# Editing a minibinder against a Clp R domain-containing protein

The target is a Clp R domain-containing protein from Catellatospora.

Target sequence: MPGMISGAEGTGAVALRRSGPGLAVPRLSPGARVACLVGMMQAGAYGRSATRTEHLLLGLAGCPETTSARALASLGLTVEVLDAEVRRACGRGWLIRRVAMQLDPAVRALVGVLARQAPADGDRLIRSGDLLLALAEHGTAGGRRVLDGLGVGAADVRRVLAETPLAEGGHVETHIRLVDGRCVHG

Starting binder: NKKKIKILKKWAKDFEKSLKELYKEIEKSGDDDDNDDDIIIYFFLLQVFPVFLKFFKNFLKKQ

The two are predicted to dock like this:
């Protein structure tokens, strides 16, 4: 029922009932939102019920006109290279008709880290580069395994992000192919 | 491409269901500190869902 979610398209102004000074709920930039969605679709393509850190990494690489994808590309980490390493190091699941709208605990922890890094003014915008850096610095599970396997550390990511102009582009359609009830890479 | 449409419709339903379930958990928990992670995740997912809806809408127009 799309109407049940219509208020969600606002400025993120859905009132959260959390009182007190300790919780700032940050906004996601357009590029960060697209990267996250692509990651969730990649998890589905891998036959998983939950989006894992390796799938989020694929989403961050899979939106060419975003800061995260450009930074990864400058390290030689194209979506094709990352996909090969995810298959090699992490494998895939067998759920054909499920969509990965759940977040794996490692991804939830990463989102929590980002939320708690909010600046004092409370109006923090999380961009795709911020997600990438958080994954490189704090990520566990498959995302960590993939980066380690390709010899890429958090310092490498910080360095290239400092050299990468901000960009919020990208379309989901650029990275989604559906074959036999599954998303596939392309 | 009817297979792609069916898969995308299922994704939309599952995504919406996940948001509704999480929102209900937040409403029931009130001002509990354990609720912070659910609130953060709800807000995170709530921002991603419209991008999916836009993608799905554009996909349907191409059909």
């Amino acid at each position: 029922m799309p109407g049940m979610i219509s208020g969600a398209e606002g400025t993120g102004a859905v009132a959260l009932r959390r009182s007190g000074p300790g919780l700032a709920v940050p906004r996601l930039s357009p590029g960060a939102r697209v990267a996250c969605l692509v990651g969730m679709m990649q998890a589905g393509a891998y036959g998983r019920s939950a989006t894992r850190t390796e799938h989020l990494l694929l989403g961050l690489a899979g939106c060419p006109e975003t800061t995260s994808a450009r930074a990864l590309a400058s390290l030689g980490l194209t979506v094709e290279v990352l996909d090969a390493e995810v298959r090699r190091a992490c494998g895939r699941g067998w759920l054909i008709r499920r969509v990965a709208m759940q977040l794996d605990p490692a991804v939830r922890a990463l989102v929590g880290v980002l939320a708690r890094q909010a600046p004092a003014d409370g109006d923090r915008l999380i961009r795709s580069g911020d997600l990438l850096l958080a994954l490189a610095e704090h990520g566990t599970a498959g995302g960590r395994r993939v980066l380690d396997g390709l010899g890429v550390g958090a310092a490498d990511v910080r360095r290239v992000l400092a050299e990468t102009p901000l960009a919020e582009g990208g379309h989901v359609e650029t990275h989604i192919r559906l074959v036999d009830g599954r998303c596939v890479h392309g | 491409n009817k297979k792609k449409i069916k898969i995308l419709k299922k994704w939309a339903k599952d995504f919406e269901k996940s948001l509704k379930e999480l929102y209900k958990e937040i409403e029931k928990s009130g001002d509990d500190d354990d609720n912070d992670d659910d609130i953060i995740i709800y807000f995170f997912l709530l921002q991603v869902f419209p991008v999916f809806l836009k993608f799905f809408k554009n996909f349907l127009k191409k059909q």

All structures and binding effects described here are predicted by computation, not measured in a laboratory.

## Step 1

Problem: Is E16S/I39F/V51E tolerated without loss of affinity?

Solution: No, predicted affinity falls, and the starting design remains the running best. In the binder's first helix, position 16 loses target I5. In its second, position 39 trades target L23 for M4, and E51 keeps target R33 and V34 but loses L37. The pose shifts, possibly because these hydrophobic contacts are disturbed.

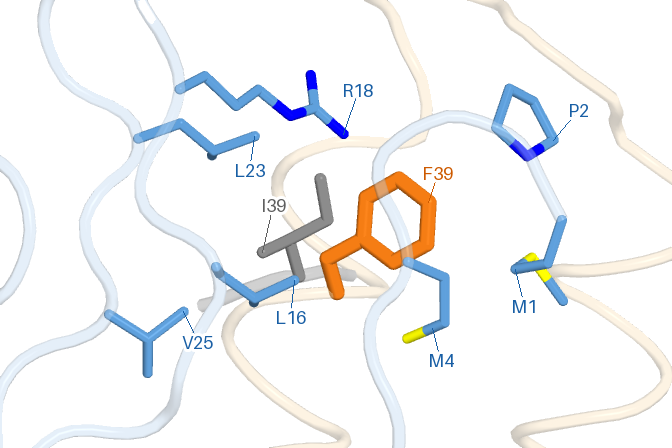
Binder edit I39F with target M4 and L23, showing the old side chain in gray, the new in orange and target residues in blue. Each close-up shows one of several predicted models, with close polar atoms joined by dashes; only those that persist from model to model count as bonds in the text.

## Step 2

Problem: Is it true that I41F/F49L would leave binding unaffected?

Solution: No, predicted binding drops sharply, with no reliable placement of the binder. Binder I41 fits against target L103, R108 and V111, where a ring may be too bulky, while F49 rests on target I5. Either edit could be responsible, and both are dropped.

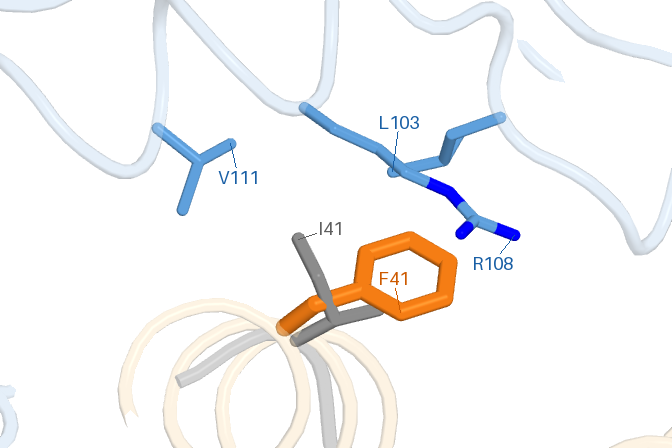
Binder edit I41F with target L103, R108 and V111.

## Step 3

Problem: Is there any binding benefit from Y42A/L46Y/L53Q?

Solution: None; the set is a large predicted liability and is discarded. Binder position 42 loses a faint contact with target L16, Y46 grazes target M4 and I5, and position 53 has no stable partner before or after. The pose moves, but these small contact changes explain little.

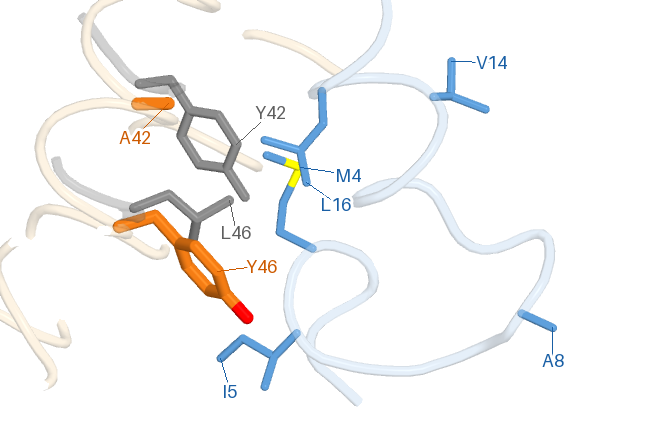
Binder edits L46Y and Y42A with target M4, I5 and L16.

## Step 4

Problem: Would K10E/L53N be a step backward?

Solution: Yes, modelled binding worsens greatly, and the pair is rejected. Binder K10 lies against target R97, and L53 has no lasting target contact. Glutamate might seem to suit an arginine neighbor, yet no dependable complex emerges. Asparagine, a poor helix former, may unsettle the second helix.

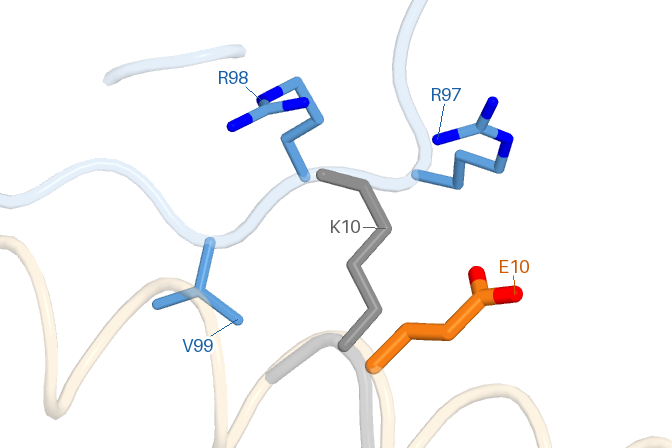
Binder edit K10E with target R97, R98 and V99.

## Step 5

Problem: Can the binder take K6I/F44S/V48A and keep its affinity?

Solution: No, expected affinity falls steeply and the pose becomes uncertain, so none is kept. Binder K6 has no stable partner, but F44 nestles among target L28, C36, L103 and V111, and V48 covers target L37. Shrinking both probably leaves this hydrophobic patch unfilled.

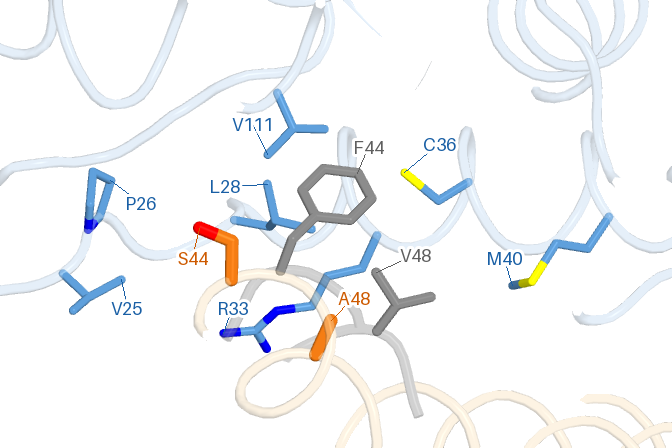
Binder edits F44S and V48A with target L28, C36 and V111.

## Step 6

Problem: Would K10Y/L19F/F44T leave binding as it is?

Solution: No, computed binding drops a long way, and the set is dropped. Binder T44 keeps target L28 and V111 but no longer reaches C36 or L103, again suggesting a need for bulk. Binder Y10 and F19 give up target R97 and I5, only brushing I96 and M40. The shifted pose also breaks binder D38's salt bridge to target R108.

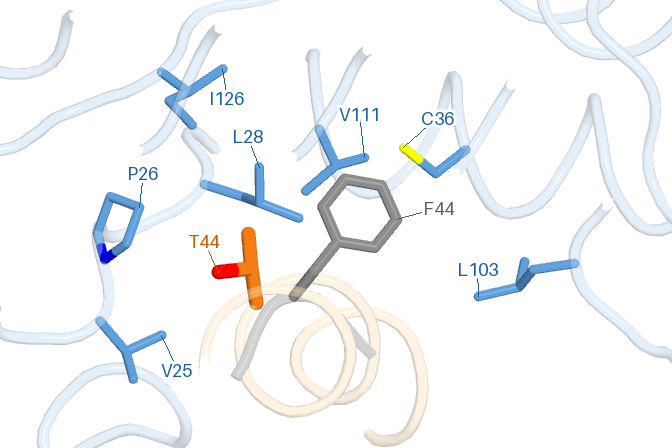
Binder edit F44T with target L28, C36, L103 and V111.

## Step 7

Problem: Does binding gain anything from W11M/I39L?

Solution: No, the predicted cost is large, and neither edit stays. Binder W11 spans target M41, V99, M101 and C183, whereas M11 meets only R98 and V99. Binder L39 still touches target L23, but the pose shifts and binder F55 leaves target M41. The lost ring is not necessarily the cause, since leucine also reshapes position 39.

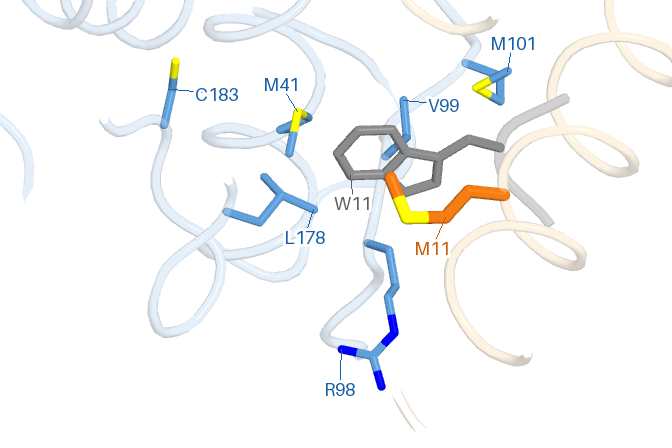
Binder edit W11M with target M41, R98, V99 and M101.

## Step 8

Problem: Would L46Y/P50E/F55Y set this binder back?

Solution: No, it is a predicted step forward and becomes the running best. Binder P50 has no stable target contact, whereas E50 forms a salt bridge with target R33; removing proline may also steady the helix. As the pose shifts, binder position 55 moves from target M41 to V172, E173 and I176, and V48 gains target C36. Binder Y46 remains peripheral, skimming target I5 and G10. The credit cannot be divided among the edits.

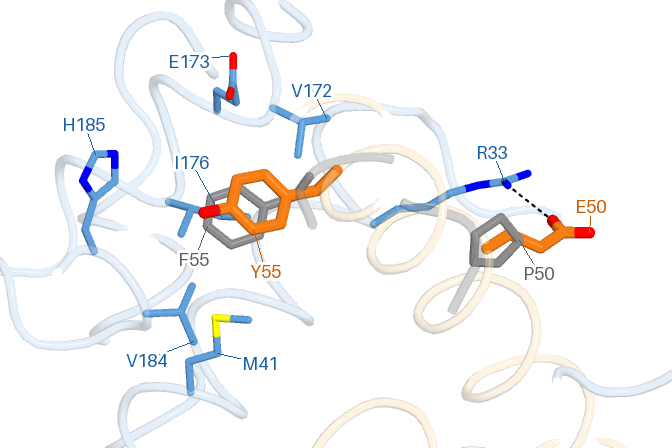
Binder edits F55Y and P50E with target R33, M41, E173 and I176.

## Step 9

Problem: Is Q47L/Y55Q tolerated with affinity intact?

Solution: No, much of the predicted affinity is lost, along with any trustworthy pose, and the pair is rejected. Binder Q47 hydrogen-bonds to target R33 and the backbone of P26 and L28, which leucine's side chain cannot do. Glutamine at binder position 55 also removes the ring lying on target V172, E173 and I176.

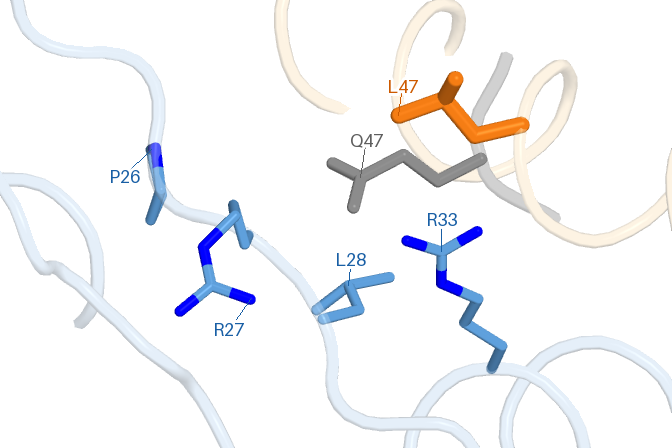
Binder edit Q47L, laid onto the earlier design's pose, with target P26, L28 and R33.

## Step 10

Problem: Is it true that L19Q/F52W makes no difference to binding?

Solution: No, modelled binding falls heavily, so neither is kept. Binder W52 holds target L37 but loses M41, and binder F15 comes off target M40. Position 19 goes from no stable contact to grazing target M4. Tryptophan may fit poorly, or losing leucine may loosen the binder's own fold.

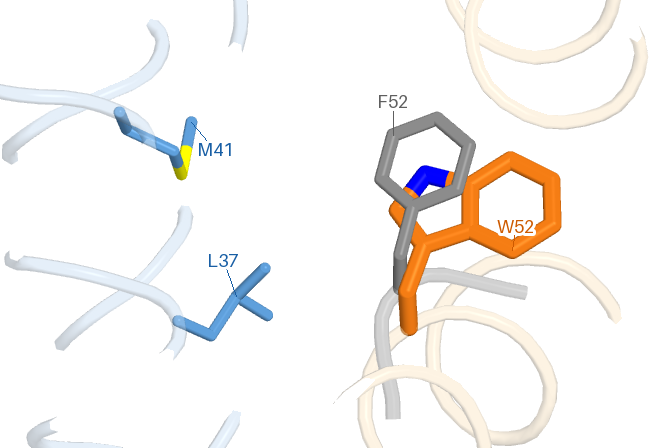
Binder edit F52W with target L37 and M41.

## Step 11

Problem: Is there any binding benefit from Q47D/V51A?

Solution: Yes, a predicted benefit, and both edits join the running best. Binder D47 retains the hydrogen bond to target L28's backbone, gives up the one to P26, and forms salt bridges with target R18 and R33. A negative charge plausibly suits these arginines, though A51, still against R33, may contribute. The shifted pose brings binder Y23, I26 and Y42 onto target L16, while binder K62 loses its salt bridge to target E173.

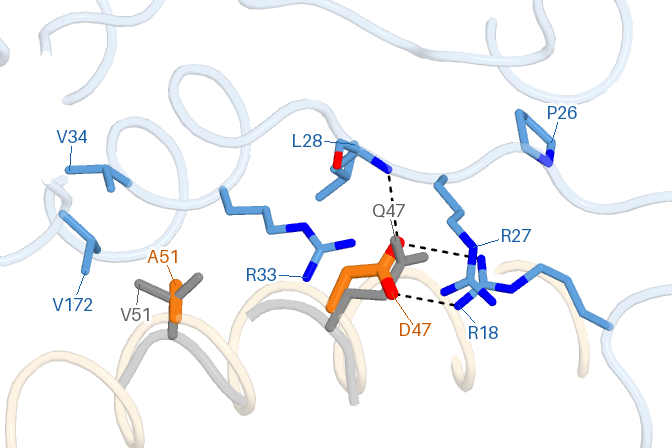
Binder edits Q47D and V51A with target R18, L28 and R33.

## Step 12

Problem: Would D37H/F49Y be a step backward?

Solution: No, by prediction it is more like standing still, and the running best is unchanged. Binder position 37 exchanges a salt bridge with target R116 for slight contact with R108 and G112. Position 49, previously without a stable partner, now brushes target M4 and I5. The bridge appears dispensable in this combination.

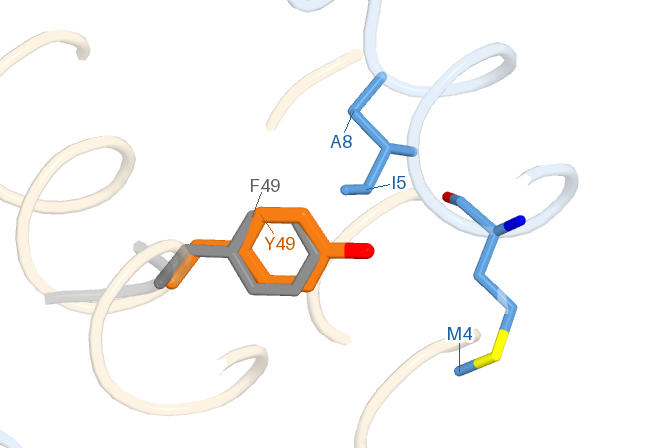
Binder edit F49Y with target M4 and I5.

## Step 13

Problem: Is V48L/F52P tolerated without loss of affinity?

Solution: No, computed affinity collapses, no reliable pose remains, and both are dropped. Binder V48 sits on target C36 and L37, and F52 also covers L37. Leucine may crowd this spot, while proline removes a ring and probably distorts the helix.

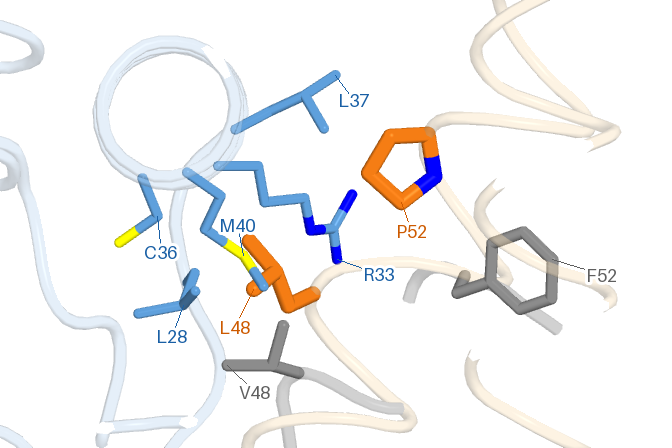
Binder edits V48L and F52P with target C36 and L37.

## Step 14

Problem: Would D14S/I39T leave binding unaffected?

Solution: No, predicted binding rises, making this the running best. Binder D14 hardly reaches target M101, whereas S14 settles against it, perhaps because a small, uncharged residue suits methionine better. Binder T39 keeps target L23 but releases L16. Binder W11 gains target M40 and A100, and F15 gains L37, although binder I7 and L45 lose target R98 and L103, respectively. Neither edit is tested alone.

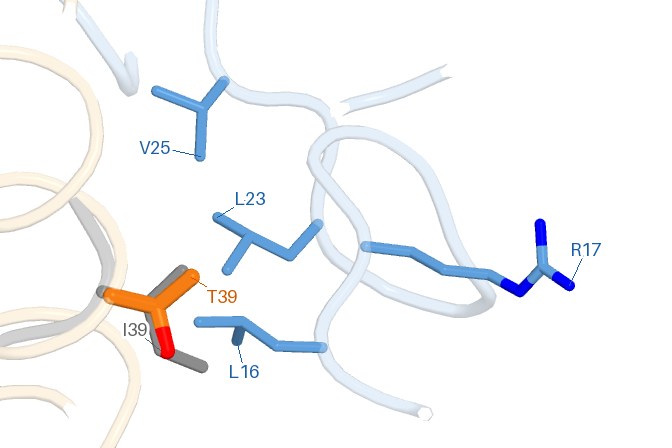
Binder edit I39T with target L16 and L23.

## Step 15

Problem: Does Y23E/L45Y/K54L bring any binding benefit?

Solution: No benefit and no harm are predicted, and the set is not adopted. Binder position 45 moves from target M40 to M101 and L103, hydrogen-bonding to M101's backbone. Position 23 loses target I5 and L16, and position 54 still has no stable partner. In the shifted pose, binder K4 and D47 gain salt bridges to target D180 and R27, while binder E50 loses its bridge to R33. Gains and losses may cancel.

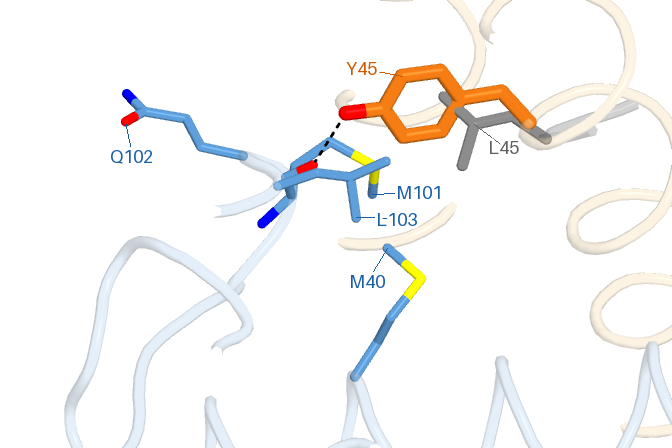
Binder edit L45Y with target M40, M101 and L103.

## Step 16

Problem: Would W11V/K57R set the binder back?

Solution: No, expected binding barely moves, and the running best stands. Binder V11 touches only target R98 and V99, surrendering M40, M41, A100 and M101, while position 57 stays off the target. Binder I7 regains target R98, which may compensate. Despite its broad contact, tryptophan seems replaceable here, which cautions against blaming step 7 on its loss.

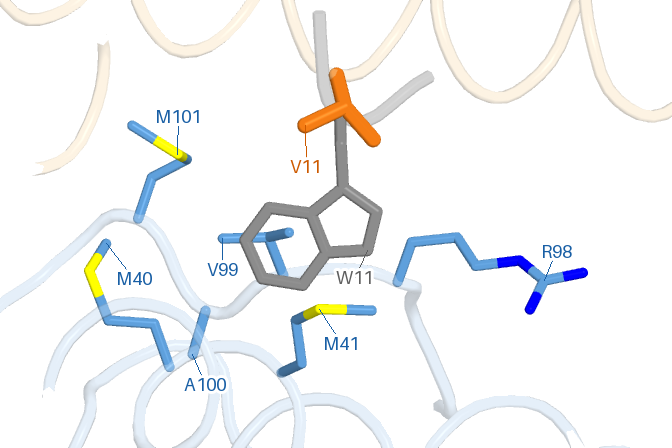
Binder edit W11V with target M41, R98, V99 and M101.

## Step 17

Problem: Can the binder take S14A/K20E and keep its affinity?

Solution: Yes, predicted affinity is essentially unchanged, though the pair is not carried forward. Binder A14 rests on target M101 as serine does, suggesting the hydroxyl is unnecessary. Position 20 loses only a faint contact with target I5. New polar links from binder K4 and Y55 to target D180 bring no evident advantage.

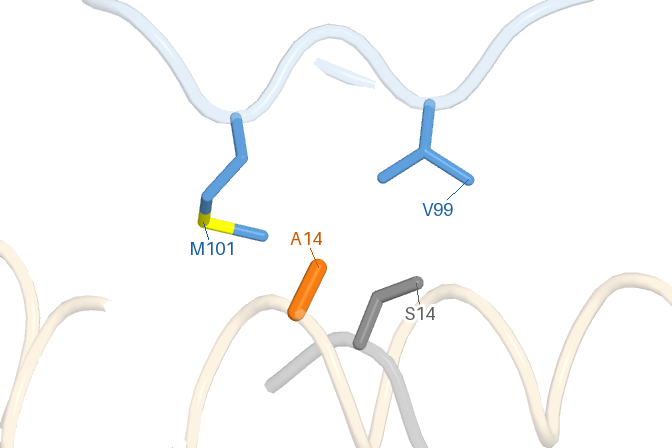
Binder edit S14A with target V99 and M101.

## Step 18

Problem: Is it true that Y23E/L45Y would leave binding unaffected?

Solution: Yes, modelled binding is about the same, and the pair is not kept. Binder Y45 again hydrogen-bonds to target M101's backbone, while position 23 trades target I5 and L16 for T11. In the shifted pose, binder Y42 and F43 also leave target L16, possibly offsetting that bond. Comparison with step 15 suggests K54L matters little.

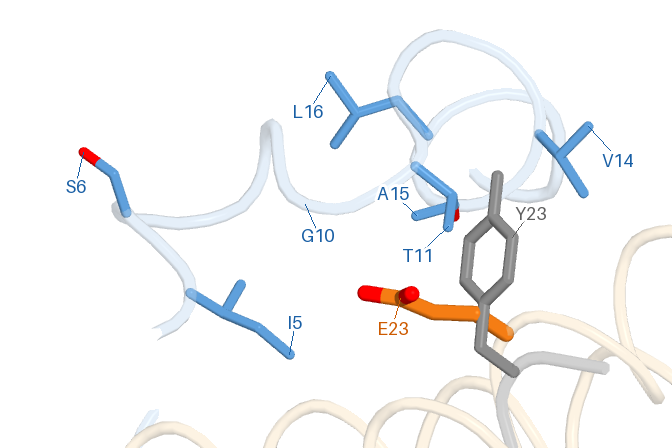
Binder edit Y23E with target I5, T11 and L16.

## What this target wants

The best design overall comes from step 14 and carries D14S/I39T/L46Y/Q47D/P50E/A51 in place of the original residues at those positions, together with F55Y. Its predicted binding is far better than the starting design's, and its modelled interface is confident.

Final binder: NKKKIKILKKWAKSFEKSLKELYKEIEKSGDDDDNDDDTIIYFFLYDVFEAFLKYFKNFLKKQ

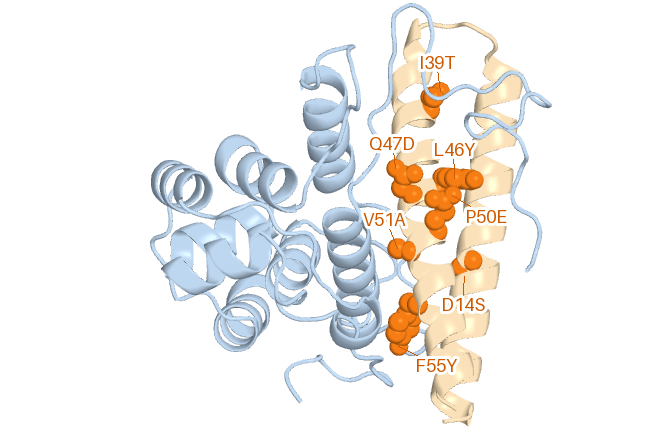
The final complex, with the target in pale blue, the binder in pale orange and side chains that differ from the start as orange spheres.

The predictions favor a hydrophobic face on the binder's second helix, although edits come in groups and individual preferences remain inferences. Binder F44 supplies a large ring against target L28, C36, L103 and V111. Around it, binder I40 and I41 flank target V111, V48 covers C36 and L37, F52 meets L37 and M41, and Y55 reaches M41, E173 and I176. Binder Y42 and F43 lie on target L16.

Beside this face, the predictions favor acidic binder residues at 47 and 50, paired with target R33 and, for D47, R18. Small, uncharged residues suit binder position 14 against target M101, position 39 against L23, and position 51 against R33. On the first helix, binder W11 and F15 cover target M40 and M101, though valine is tolerated at 11.

The predictions argue against small polar residues at binder position 44, leucine at 47, extra bulk at 41 or 48, and tryptophan or proline at 52. Polar replacements for binder L19 or L53 also appear only in designs that fare much worse. Added contacts alone do not guarantee better predicted binding.